# Varying a minibinder against a DUF4440 protein

A tyrosine on an exposed strand is the landmark of this site on a DUF4440 domain-containing protein from Bacillales. Its backbone pairs with the first strand of a 91-residue minibinder, while its ring meets the binder's first helix.

Target: MFNYEQVHLNSKHRLDKTYLDYLHSDFKEIGHSGNIITKNDLYFIELNTFDYEIIDFEYKSLSDNCRLSVYTLINYTTNRNSRRSLLWLWYDDDWKLYFHQGTPLN

Starting binder: SPRVLRVLAADLPRVAFLLGDNLDPDLGRRFRAVYADVLAEMERRVAAGEVDDGDVRKVTVKIRGDRVVVTVVTKSGRATIEPELPPPAPQ

Computed backbone of the complex, before any changes:
């Protein structure tokens, strides 16, 4: 069983598209430097695995077809923690990740 | 069945899906284990007239440690149910 973080982060070759099926076609992420990462960009990115924990999870129904989730990611590999926001839309008969942004914790 | 119950019964599995398929399968399974308790308590409150069966504006779920806070906001008010999560699976 996989979740987005494990599918996205554990081991992906640029040709492995399984985790991309969770993404909305218009998906965007704001990286820690403020850069925009699109779904197309992720086809060409090799991802690293790391040890992590999820705490302080929140979920809000914003509308029938829109969900917001927020959580804190504890990164044991880098010791760089972050708060993350994910916006999910009902799209193409599934819940698709539409937007992701992580904010580093000091 | 009351609208509050129908909406809540639809959203609780969505939370578990986002947790289990997106973030943390163990936390997702632990949250799934409290569905019946949350629904039973909401059913009791509706039957007792403590919660109006009106339009549901928002469902919120917060999880901190072993504490869960489920809030339903309607046009006329809000109801909060705080189940306890079962312990994590041994690792």
């Amino acid at each position: 069983m996989f979740n987005y973080e494990q599918v996205h982060l554990n081991s992906k070759h640029r040709l492995d598209k399984t985790y991309l099926d969770y993404l909305h076609s218009d998906f965007k992420e704001i990286g820690h430097s403020g850069n925009i990462i699109t779904k197309n960009d992720l086809y060409f990115i090799e991802l690293n695995t790391f040890d992590y924990e999820i705490i302080d999870f929140e979920y809000k129904s914003l509308s029938d077809n829109c969900r917001l989730s927020v959580y804190t990611l504890i990164n044991y590999t880098t010791n760089r923690n972050s708060r993350r926001s994910l916006l999910w839309l009902w799209y193409d008969d599934d819940w698709k990740l539409y937007f992701h942004q992580g904010t580093p914790l000091n | 069945s009351p609208r509050v119950l129908r909406v809540l019964a639809a959203d609780l599995p969505r939370v578990a899906f986002l947790l289990g398929d997106n973030l943390d399968p163990d936390l997702g399974r632990r949250f799934r284990a409290v569905y019946a308790d949350v629904l039973a308590e909401m059913e009791r409150r509706v039957a007792a007239g403590e919660v109006d069966d009106g339009d549901v504006r928002k469902v919120t779920v917060k999880i901190r440690g072993d504490r869960v806070v489920v809030t339903v906001v309607t046009k006329s008010g809000r109801a909060t149910i705080e189940p306890e999560l079962p312990p994590p699976a041994p690792q």

All structures and binding effects here are inferred by computation, not observed.

## Trial 1: L18I+L23P

L18I+L23P is predicted to be very damaging. In the starting helix, Leu18 rests on target Tyr59 and Trp88, and Leu23 on target Ile54, Phe57 and Tyr71. The variant cannot be placed reliably. Proline may distort the helix, though the two changes are not separated.

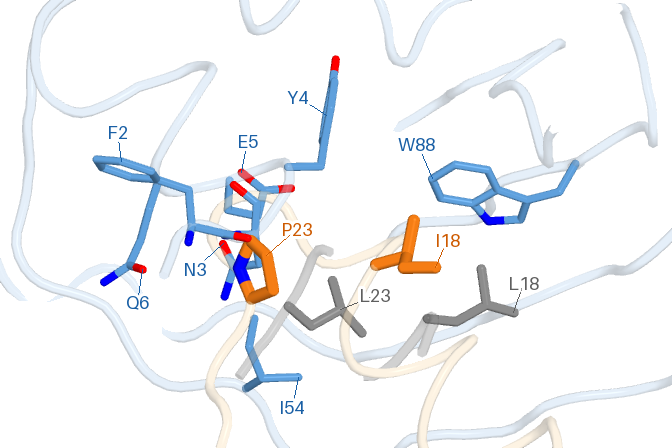
L23P and L18I overlaid on the earlier pose, with old side chains gray, new ones orange and target residues, including Ile54 and Trp88, blue. Dashes in these pictures mark polar contacts in a single prediction; the discussion ignores those that don't recur across predictions.

## Trial 2: D11P+D21L+K62M

With D11P+D21L+K62M, the design is expected to be a much weaker binder. Its Asp11 ordinarily hydrogen-bonds to target Tyr59 and forms a salt bridge with target Arg67, while Asp21 grazes target Tyr22 and Lys62 meets target Glu58. No dependable complex emerges, plausibly because proline both removes polar bonds and strains the helix.

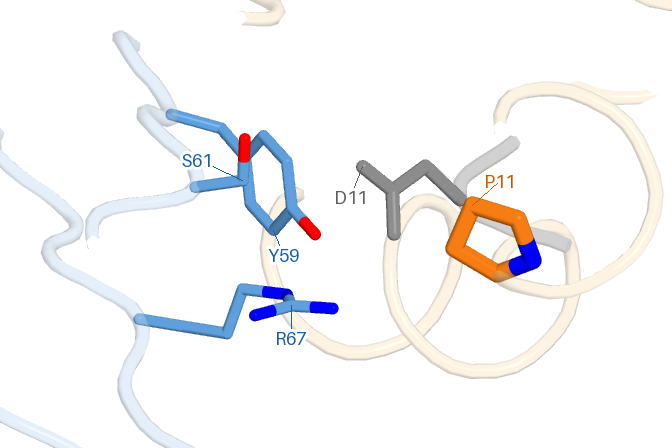
D11P overlaid on the earlier pose, with target Tyr59, Ser61 and Arg67.

## Trial 3: D21I+V61R

D21I+V61R is predicted to be severely damaging. Binder Asp21 hardly touches the target, but Val61, on the paired strand, engages target Tyr59 through both backbone and side chain. A long, charged arginine may fit poorly there, although the new pose is too uncertain to tell.

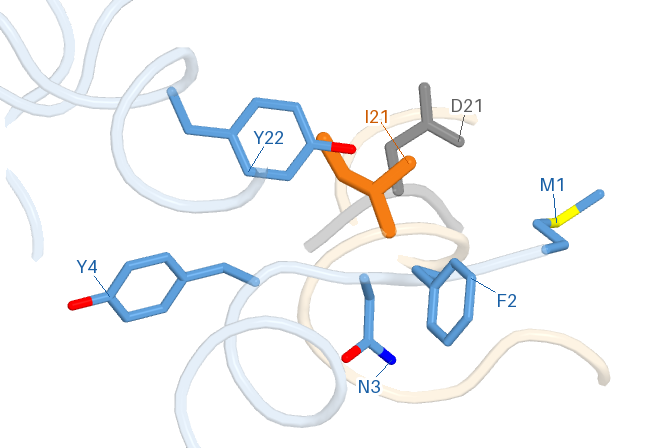
D21I overlaid on the earlier pose, with target Tyr4 and Tyr22.

## Trial 4: R64N

R64N alone is expected to give a far weaker binder. Arg64, on the binder's strand, lies against target Asp56, and the variant finds no convincing placement. Short, neutral asparagine probably gives up a useful charge attraction.

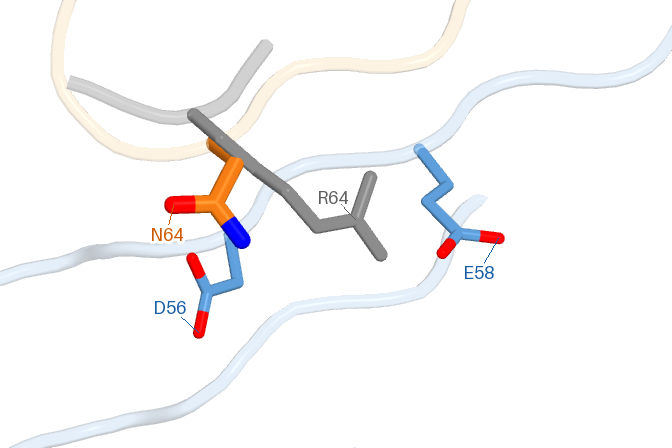
R64N overlaid on the earlier pose, with target Asp56 and Glu58.

## Trial 5: K58E

K58E is predicted to be highly advantageous. On the binder's strand, Lys58 only brushes target Ser61, whereas glutamate settles against target Lys60. Putting a negative charge beside that lysine is the likely benefit. Elsewhere, binder Arg14 no longer sits near the like-charged target Arg67, and binder Thr60 leaves target Lys60. This becomes the best design so far.

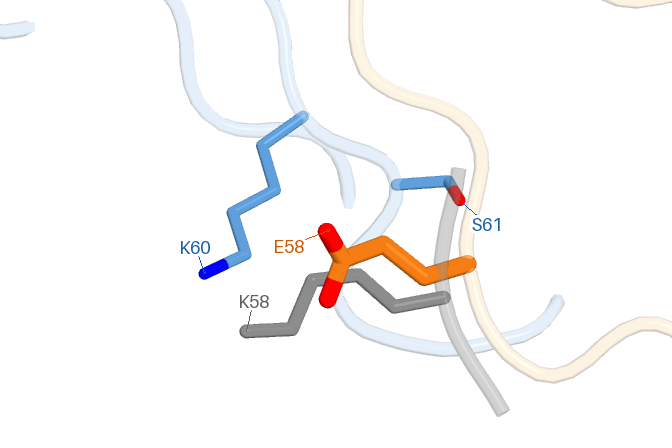
K58E with target Lys60 and Ser61.

## Trial 6: L18R+L23A+I63M

Adding L18R+L23A+I63M is predicted to be very damaging. Beforehand, binder Leu18 contacts target Tyr59 and Trp88, binder Leu23 meets target Ile54 and Tyr71, and binder Ile63 pairs with target Phe57. The variant has no trustworthy pose, but adding charge and shrinking a leucine could both spoil this hydrophobic packing.

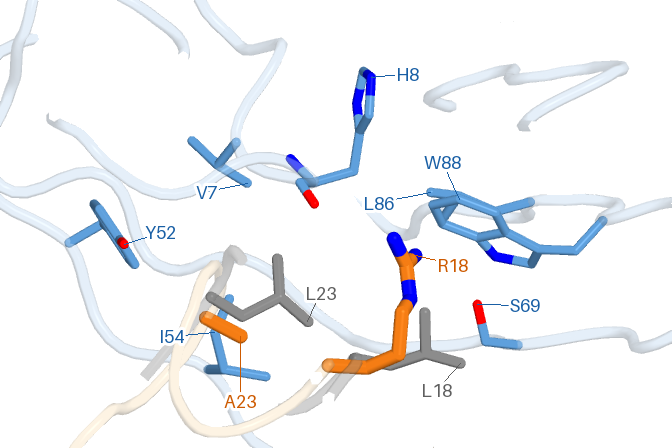
L18R and L23A overlaid on the earlier pose, with target Ile54, Leu86 and Trp88.

## Trial 7: L19S+V61L

The L19S+V61L variant is expected to be a much weaker binder. Binder Leu19 and Val61 normally cover target Phe57 and Tyr59, respectively. Serine may leave the first ring exposed, and leucine may suit the strand less than valine, but no reliable structure supports either idea.

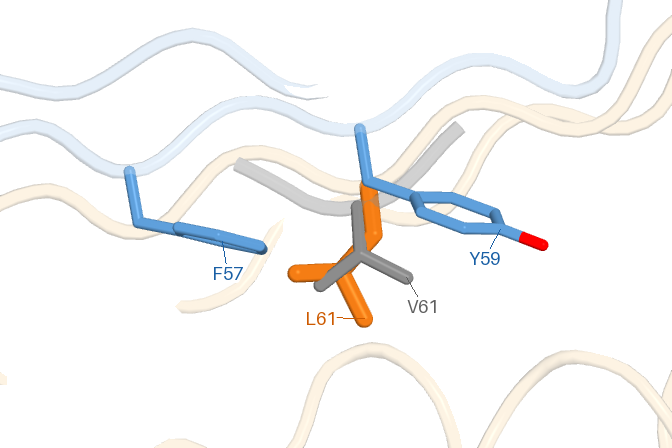
V61L with target Phe57 and Tyr59.

## Trial 8: R14H+N22F+D52K

R14H+N22F+D52K is expected to yield a stronger binder. His14 keeps arginine's contacts with target Tyr59 and Trp95, adds a hydrogen bond to that tyrosine, and reaches target Arg67 and Trp88. Where binder Asn22 touches target His8 and Leu9, Phe22 nestles among target Leu9, Tyr22, Leu86, Trp88 and Leu97, an oily setting that should suit its ring.

Binder loop position 52 makes no lasting contact either way, so the helix changes seem the likelier contributors. All three are carried forward.

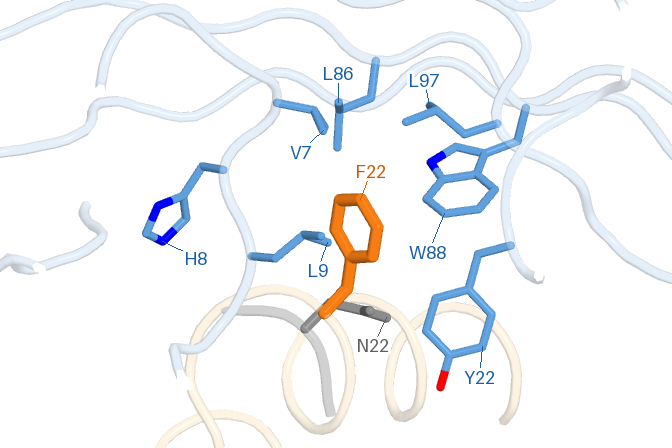
N22F with target Leu9, Tyr22, Leu86, Trp88 and Leu97.

## Trial 9: H14D

H14D is predicted to be tolerated, leaving binding about level. Aspartate gives up histidine's contacts with target Tyr59 and Trp88, but forms a salt bridge with target Arg67 and a hydrogen bond to target Trp95. The exchange appears even, and the best design so far keeps His14.

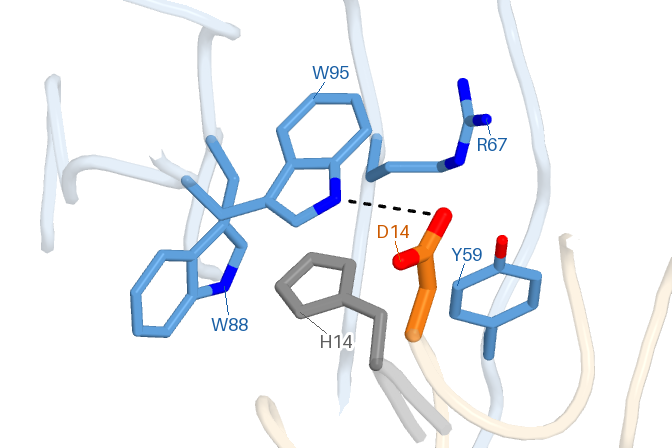
H14D with target Tyr59, Arg67, Trp88 and Trp95.

## Trial 10: H14R+F22R

The pair H14R+F22R is predicted to be damaging. Binder Arg14 brings positive charge close to target Arg67. Binder Arg22 gains a salt bridge with target Asp94 but loses target Leu9, Leu86 and Leu97. Repulsion, lost packing or both apparently outweigh the new bridge.

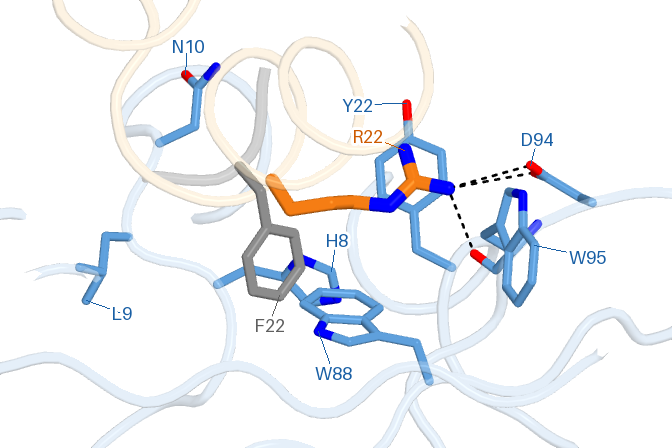
F22R with target Tyr22, Trp88 and Asp94.

## Trial 11: L23V

With L23V, the design is expected to be a far weaker binder. Valine keeps the backbone hydrogen bond to target Tyr52 and contact with target Tyr71, but trades target Phe57 for Ile54. Binder Asp11 also loses its hydrogen bond to target Tyr59. The shorter side chain, branched nearer the backbone, may seat the helix less well.

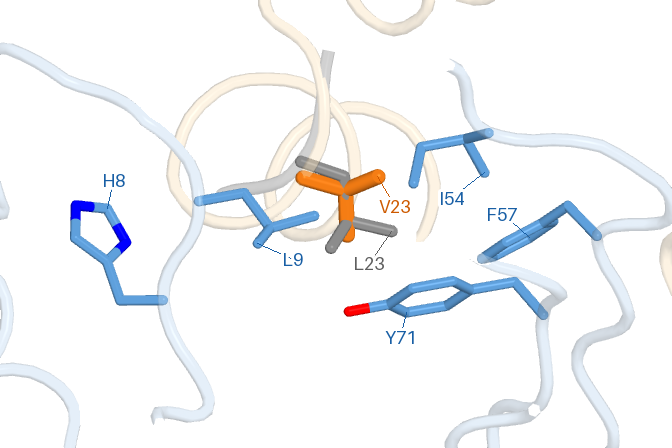
L23V with target Ile54, Phe57 and Tyr71.

## Trial 12: L18I+D21Y

L18I+D21Y is predicted to be advantageous. Binder Ile18 retains target Phe57 and Trp88 and adds Tyr59. Binder Asp21 offers only a backbone hydrogen bond to target Asn10, whereas Tyr21 lies against target His13, Tyr19 and Tyr22, plausibly extending the aromatic packing.

Both changes join the best design so far. The return of L18I suggests that proline is the main problem in trial 1.

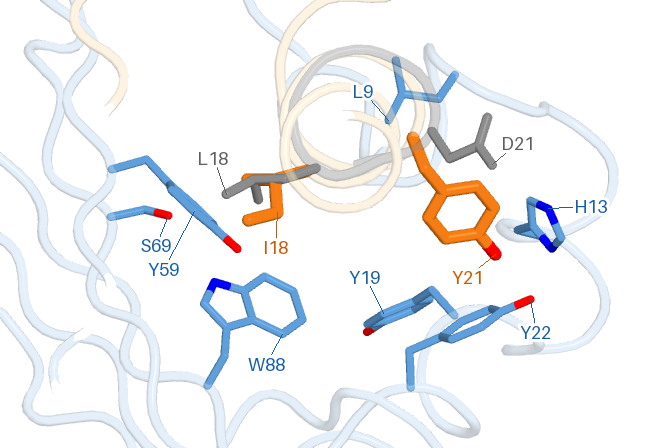
D21Y and L18I with target His13, Tyr19, Tyr22, Tyr59 and Trp88.

## Trial 13: F17Q+L19E+F22N

From F17Q+L19E+F22N, a much weaker binder is expected. Binder position 17 swaps packing on target Tyr22 for a hydrogen bond to target Asp94, and Glu19 puts a charge where leucine meets target Phe57. Of target Tyr22, Leu23 and Trp88, binder position 22 keeps only the last. Polar groups seem poor substitutes on this hydrophobic surface.

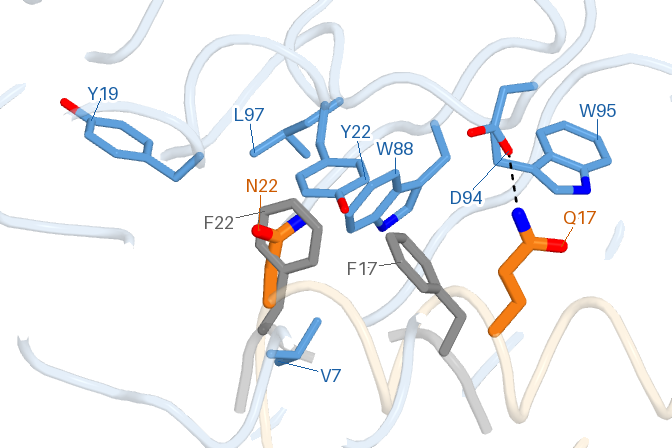
F22N and F17Q with target Tyr22, Trp88 and Asp94.

## Trial 14: H14R+F22R+K62P

H14R+F22R+K62P is predicted to be severely damaging. The binder shifts, its Arg14 approaches target Arg67, and its Arg22 merely skims target Tyr22. Proline loosens binder position 62's contact with target Glu58 and may distort the paired strand, compounding the changes seen in trial 10.

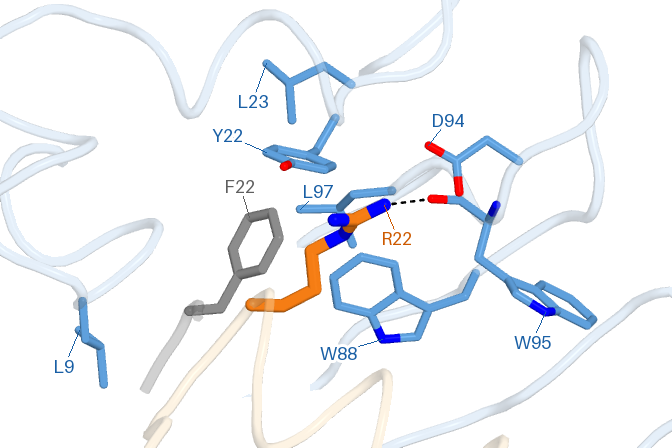
F22R with target Tyr22, Leu23 and Trp88.

## Trial 15: I18V+T60E+V61I

Together, I18V+T60E+V61I are predicted to be tolerated, with no clear gain. On the binder, Val18 loses target Tyr59, Glu60 touches target Lys60 more lightly than threonine does, and Ile61 preserves valine's pairing and packing with target Tyr59. The similar hydrophobic side chains probably maintain the fit. None of these changes is kept.

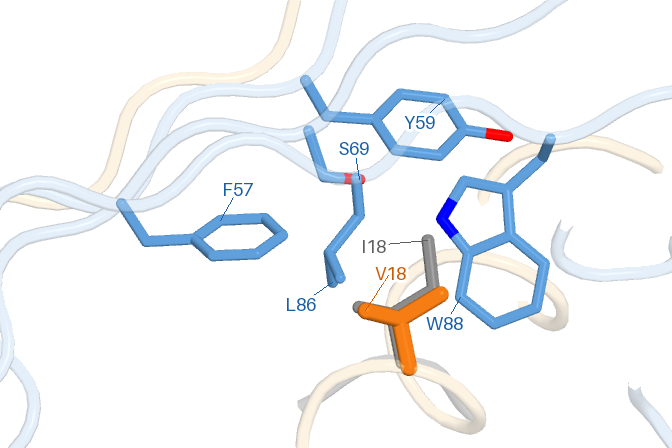
I18V with target Phe57, Tyr59 and Trp88.

## Trial 16: H14L+F17V+L23Y

The H14L+F17V+L23Y design is expected to be a weaker binder. Its Leu14 cannot make histidine's hydrogen bond to target Tyr59, Val17 falls short of target Tyr22, and Tyr23 exchanges target Phe57 for Leu9. Any of these losses could contribute.

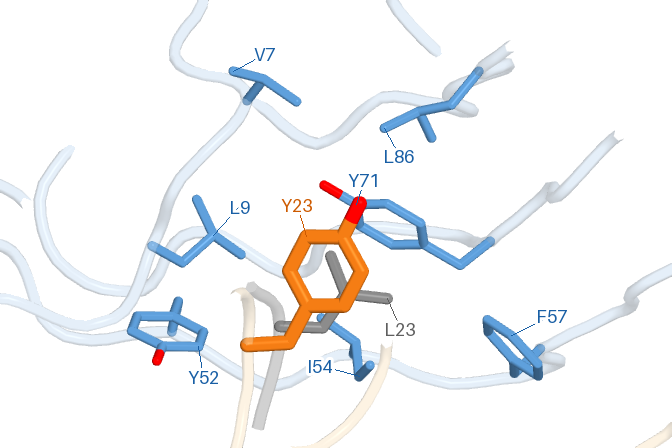
L23Y with target Leu9, Ile54, Phe57 and Tyr71.

## Trial 17: F22H+L23Y+I63R

F22H+L23Y+I63R is predicted to be highly damaging. In a shifted pose, binder position 22 leaves its hydrophobic partners, and position 23 abandons target Ile54, Phe57 and Tyr71 to rest on Tyr52. Binder Arg63 keeps the backbone bond to target Phe57 but loses isoleucine's packing. Strand pairing apparently cannot make up for so much lost side-chain contact.

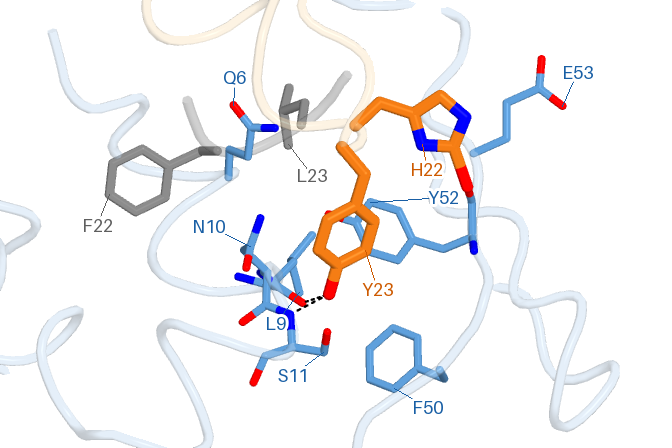
F22H and L23Y with the old binder overlaid on the new pose, near target Gln6 and Tyr52.

## The resulting design

The best design overall comes from trial 12. It carries R14H+L18I+D21Y+N22F+D52K+K58E and is expected to be a far stronger binder than the start, with a confidently modelled interface.

Final binder: SPRVLRVLAADLPHVAFILGYFLDPDLGRRFRAVYADVLAEMERRVAAGEVKDGDVREVTVKIRGDRVVVTVVTKSGRATIEPELPPPAPQ

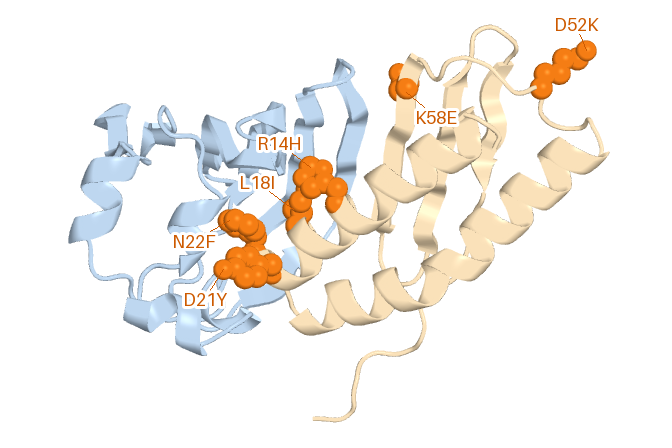
The final complex, with the target pale blue, the binder pale orange and side chains that differ from the start as orange spheres.

## What this target wants

The predictions favor a paired strand beside a largely hydrophobic helix face. Binder positions 59, 61 and 63 pair with the backbone of target Ser61, Tyr59 and Phe57, with valine or isoleucine suiting 61 and isoleucine at 63. Single changes support complementary charges at both ends: binder Glu58 for target Lys60, and binder Arg64 for target Asp56.

On the binder's helix, Val15, Ile18, Leu19 and Leu23 cover the patch around target Phe57, with leucine clearly preferred over valine at 23. Aromatic rings at binder positions 17, 21 and 22 gather around target Tyr22, though their support comes from combined changes. Near target Arg67, the predictions favor keeping binder Asp11, with histidine or aspartate at 14.

They generally disfavor arginine at binder position 14, proline in the contacting helix or strand, and polar or charged replacements for the hydrophobic anchors.